# Substitutions in a nanobody against adenylate kinase

The target is adenylate kinase from Hydrogenobaculum sp., an enzyme that transfers phosphate between adenine nucleotides. The site spans helices, strands and loops, and includes many charged residues.

Target sequence: MILVLLGPPGSGKGTQGALLKSELSFEHISTGDMLRAEVSKKSPLGLKAEEYMKQGLLVPDDLIIAMIKNILTEAPHKNYVFDGFPRNVNQAEAFETMLNTMRLQVDKVFYFDLEDDVIIKRLSGRRVCPKCGATYNIYYQKPKNDTLCDNDATPLIQRDDDKEEVIVNRLRVYKEQTFPLIEYYKYKNKLFVVSADGTQEEVFEKLKSML

Starting nanobody (VHH): EVQLVESGGGLVQAGGSLRLFCAASGFRVLLSRMAWLRQAPGKRREWVADISRTGVTFYADSVKDRFTISRDNAKNTVSLQMNSLKPEDTAIYFCARLEEYDEDTDPDDEGVYDYWGQGTQVTVSS

All structures and outcomes here are computed predictions, untested by experiment. Residues are numbered sequentially along each chain, not by an antibody scheme. Each mutant is made from and compared with the parent, the best design so far.

1. What does Y101N do in the binder's CDR3? Predicted binding is about the same, so the parent stays. The tyrosine lies against target R36, whereas asparagine finds no lasting partner, and the salt bridge from binder R33 to target D33 also disappears. The contacts do not explain why these losses cost so little.

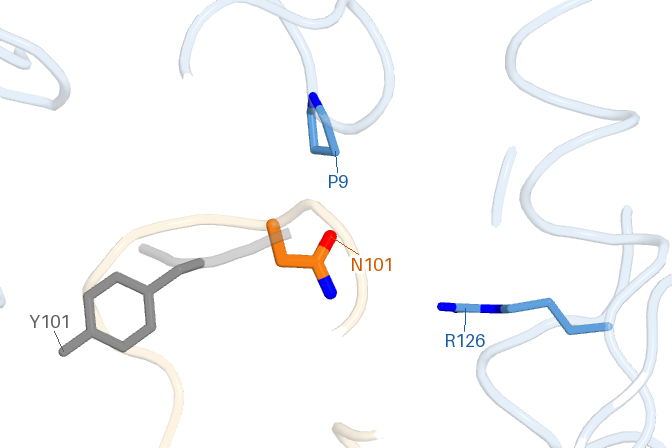
Y101N near target P9 and R126 (blue), with the old side chain gray, the new one orange and the old binder laid onto the new pose. Throughout, dashed lines are the polar contacts of just the one model drawn; only those that persist from model to model count as bonds in the text.

2. How does L31T fare in CDR1? It is predicted to bind worse and is dropped. Leucine nestles against T15, A18 and L19 on a target helix, but with threonine the model cannot place the binder reliably. A shorter, more polar side chain probably covers this largely nonpolar patch poorly.

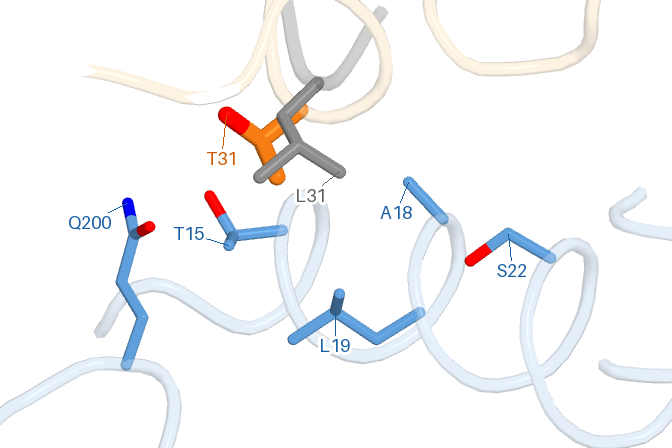
L31T with target T15, A18, L19, S22 and Q200.

3. What about L31N at the same position? This mutant is less likely to bind, by the model, and leucine stays. The pose is again uncertain. A polar amide is presumably a poor replacement for hydrocarbon against target A18 and L19.

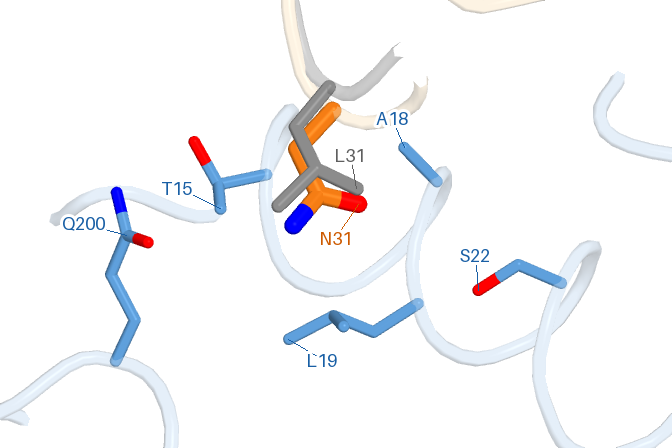
L31N with target T15, A18, L19, S22 and Q200.

4. What follows from Y115L, at the end of CDR3? It is predicted to boost binding, and the mutant becomes the parent. Tyrosine rests on target T135, which leucine only grazes, while binder P107 gains contact with target R36. The benefit may come from the loop settling differently, since the local contact itself shrinks.

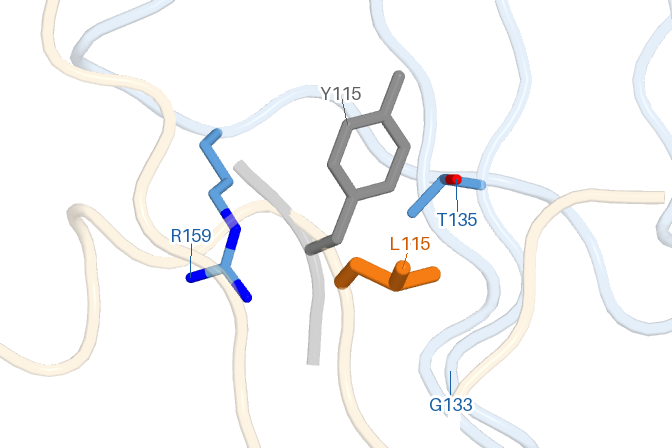
Y115L with target G133, T135 and R159.

5. Does L31I in CDR1 make a difference? It is predicted to bind far worse and is discarded. Leucine's fit against target T15, A18 and L19 gives way to an uncertain pose. Isoleucine is just as large and similarly hydrophobic, but branches nearer the backbone. Taken with threonine and asparagine, it suggests that the patch needs leucine's shape as well as its nonpolar character.

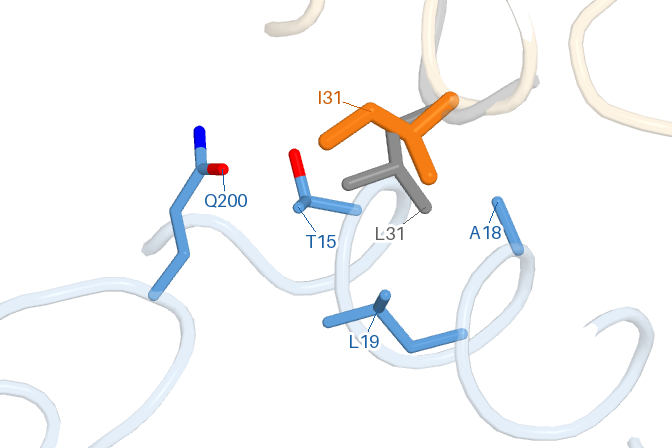
L31I with target T15, A18, L19 and Q200.

6. How does R28Y in CDR1 compare with the parent? It is inferior by the score, so arginine is retained. Arginine forms a salt bridge with target E23, while the neutral tyrosine merely brushes target E201. Losing the charge pair seems to outweigh a new bridge between binder D108 and target R36.

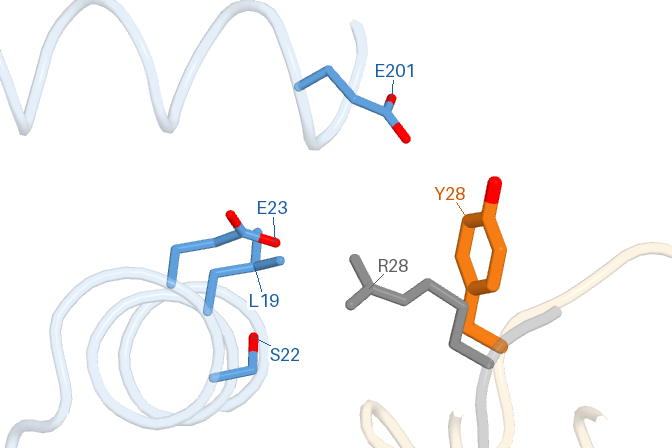
R28Y with target L19, S22, E23 and E201.

7. What happens with L30Y, also in CDR1? Predicted binding hardly moves, and the parent stands. Both side chains lean on target S22, so there appears to be room for a ring but no reward for it.

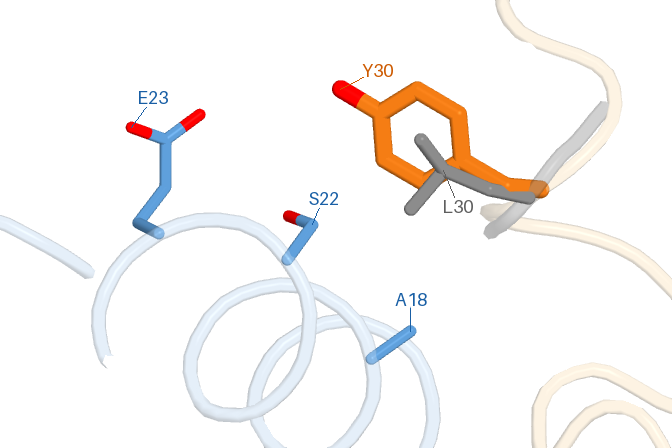
L30Y with target A18, S22 and E23.

8. What comes of shortening an acid in CDR3 with E103D? The mutant is about level by the score and is not kept. In the parent, glutamate pairs with target K13 and hydrogen bonds to the backbone of target G84. Aspartate loses both contacts and remains near the like charge of target D83. Binder P107 also leaves target R36, while binder W116 gains contact with target G133, perhaps offsetting some of the loss.

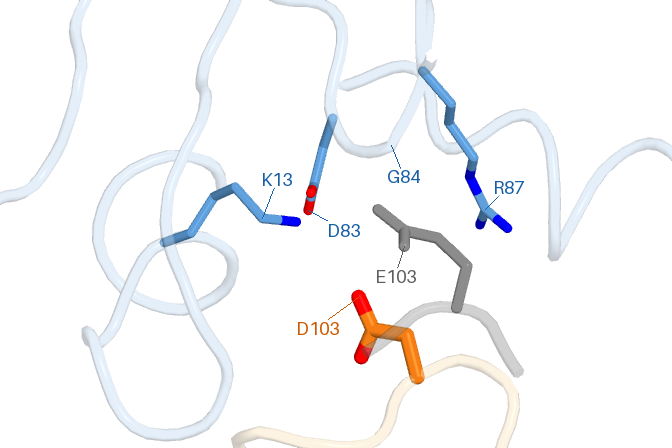
E103D with target K13, D83, G84 and R87.

9. Does removing a charge from CDR2 with R53L matter? The mutant is about as likely to bind, by the model, and the parent is unchanged. Leucine sits against target G14 and A18 as arginine does, suggesting that this position supplies packing more than charge. Elsewhere, binder R28 loses its bridge to target E23 and binder L31 loses contact with target A18, at little apparent cost. That bridge alone may therefore not explain the R28Y result.

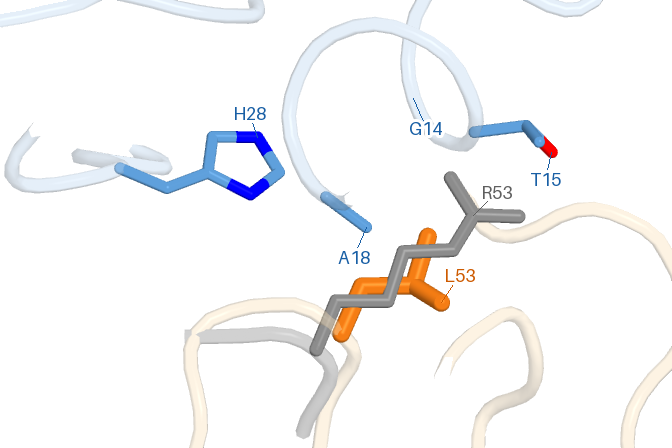
R53L with target G14, T15, A18 and H28.

10. What is the effect of S52A in CDR2? It is predicted to bind better and is carried forward. Serine hydrogen bonds to target D33, which alanine only just reaches. Binder T54 also loses a backbone hydrogen bond to target K21, but binder D108 gains a salt bridge with target R36. That pairing may contribute, and the serine's bond may have barely repaid the cost of taking its hydroxyl out of water.

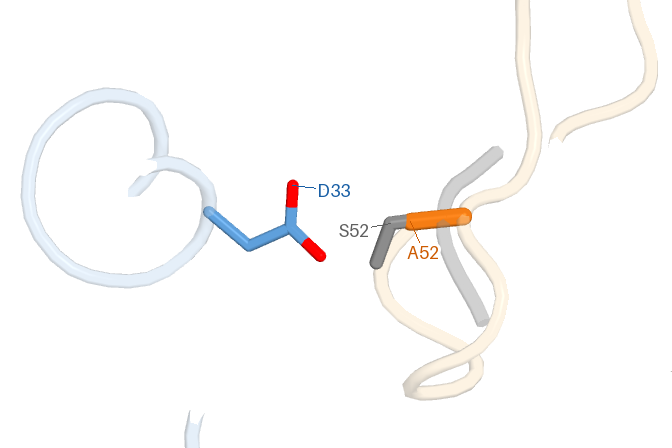
S52A with target D33.

11. How does Y113L play out in CDR3? The substitution is predicted to diminish binding and is set aside. Y113 makes a backbone hydrogen bond to target R159, whereas leucine skims target G133 and the binder shifts. Binder E99 and Y101 gain contacts with target R126, and Y101 also meets target R159. However, binder E103 loses target R87, and binder P107 and D108 lose target R36. Tyrosine may help hold the loop in the more favorable arrangement.

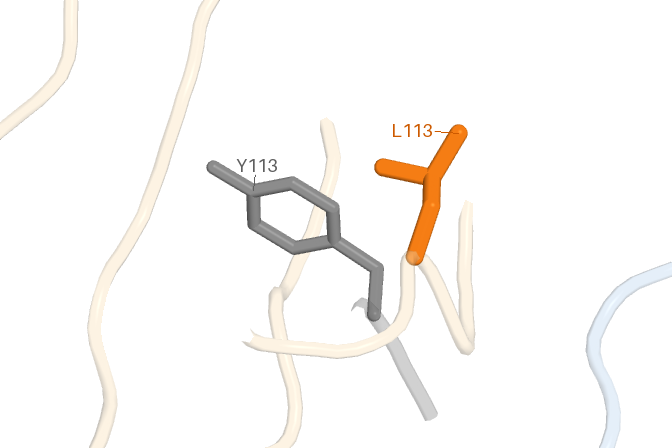
Y113L, with no target residue close enough to be drawn.

12. What about lengthening an acid in CDR3 with D108E? This mutant is superior by the score and becomes the parent. Both acids form a salt bridge with target R36, so the contacts alone do not explain the gain. Glutamate's extra methylene may let the charges meet with less strain.

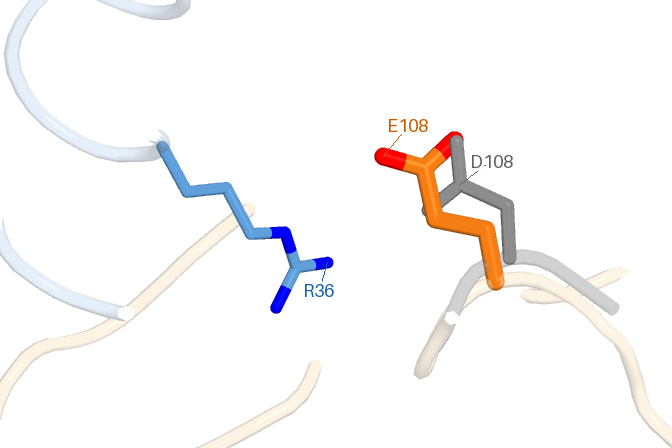
D108E with target R36.

13. What does adding a side chain with G111L do to CDR3? The mutant is far less likely to bind, by the model, so glycine stays. Either residue makes only glancing contact with target R159, but the pose moves. Binder E100, E103 and P107 lose contacts with target G10, R87 and R36, respectively, while binder R53 and E99 gain ones with target T15 and R126. The loop may depend on glycine's small size or backbone freedom.

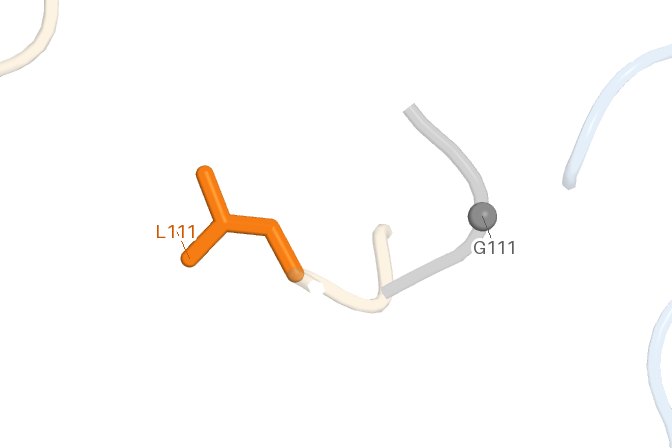
G111L, with the old binder laid onto the new pose and no target residue close enough to be drawn.

14. What if L115Y restores the original tyrosine in CDR3? Predicted binding is essentially unchanged, and the parent keeps leucine. Here leucine lightly touches target G133, while tyrosine brushes both G133 and T135. Binder E100 loses its hydrogen bond to the backbone of target G10. Leucine's earlier advantage seems to depend on the surrounding sequence.

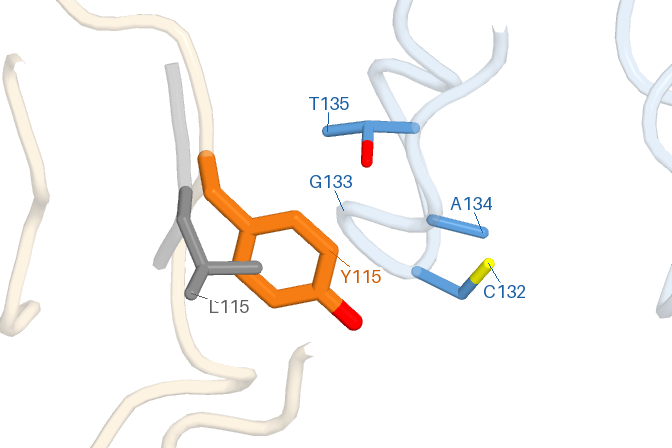
L115Y with target C132, G133, A134 and T135.

15. How does R33L fare in CDR1? It is predicted to bind worse and is not adopted. Binder R33 forms a salt bridge with target D33, though it lies near the positive target R36. Leucine removes both the attraction and the repulsion, and scarcely reaches R36. Binder T54 gains packing against target D33, while binder E100 loses its bond to target G10. The bridge appears to be worth the nearby like charge.

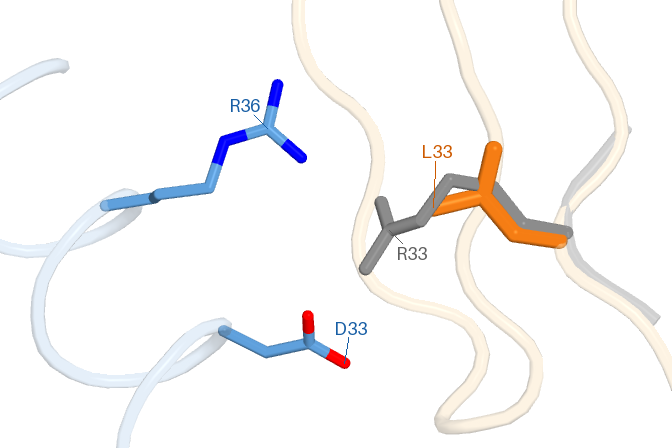
R33L with target D33 and R36.

16. And what does a ring do there, with R33Y? The mutant is far inferior by the score, and arginine remains. Tyrosine hydrogen bonds to target R36 but gives up the bridge to target D33. Binder R28 and R53 also lose their contacts with target E23 and A18, respectively. Both replacements for binder R33 remove its charge, and the rigid ring may additionally disturb the fit of its neighbors.

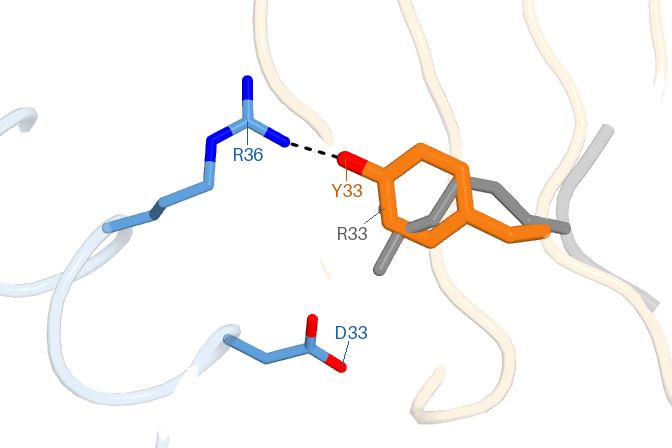
R33Y with target D33 and R36.

The best design overall is the mutant from step 12, which carries S52A/D108E/Y115L and is predicted to bind far better than the start, with a confidently modelled interface.

Final sequence: EVQLVESGGGLVQAGGSLRLFCAASGFRVLLSRMAWLRQAPGKRREWVADIARTGVTFYADSVKDRFTISRDNAKNTVSLQMNSLKPEDTAIYFCARLEEYDEDTDPEDEGVYDLWGQGTQVTVSS

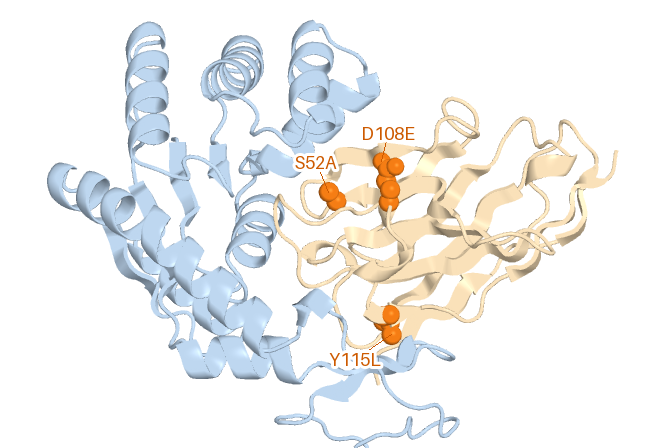
The whole final complex, with the target pale blue, the binder pale orange and the side chains that differ from the start as orange spheres.

Against this target, the predictions favor a well-fitted nonpolar contact supported by complementary charges. In CDR1, they favor leucine at 31 against target T15, A18 and L19, with arginines at 28 and 33 facing target E23 and D33. Target R36 is a hub, pairing with binder D50 and E108 and lying against binder F58 and P107. Of those four positions only 108 is varied here, and glutamate is preferred to aspartate. Alanine is preferred to serine at binder position 52, while G111 and Y113 appear to maintain the arrangement of CDR3.

Binder positions 30, 53, 101 and 103 tolerate the one alternative tried at each, and 115 accepts leucine or tyrosine in the final sequence. The predictions argue against replacing binder L31, even with isoleucine, against neutral residues at 28 or 33, and against leucine at 111 or 113.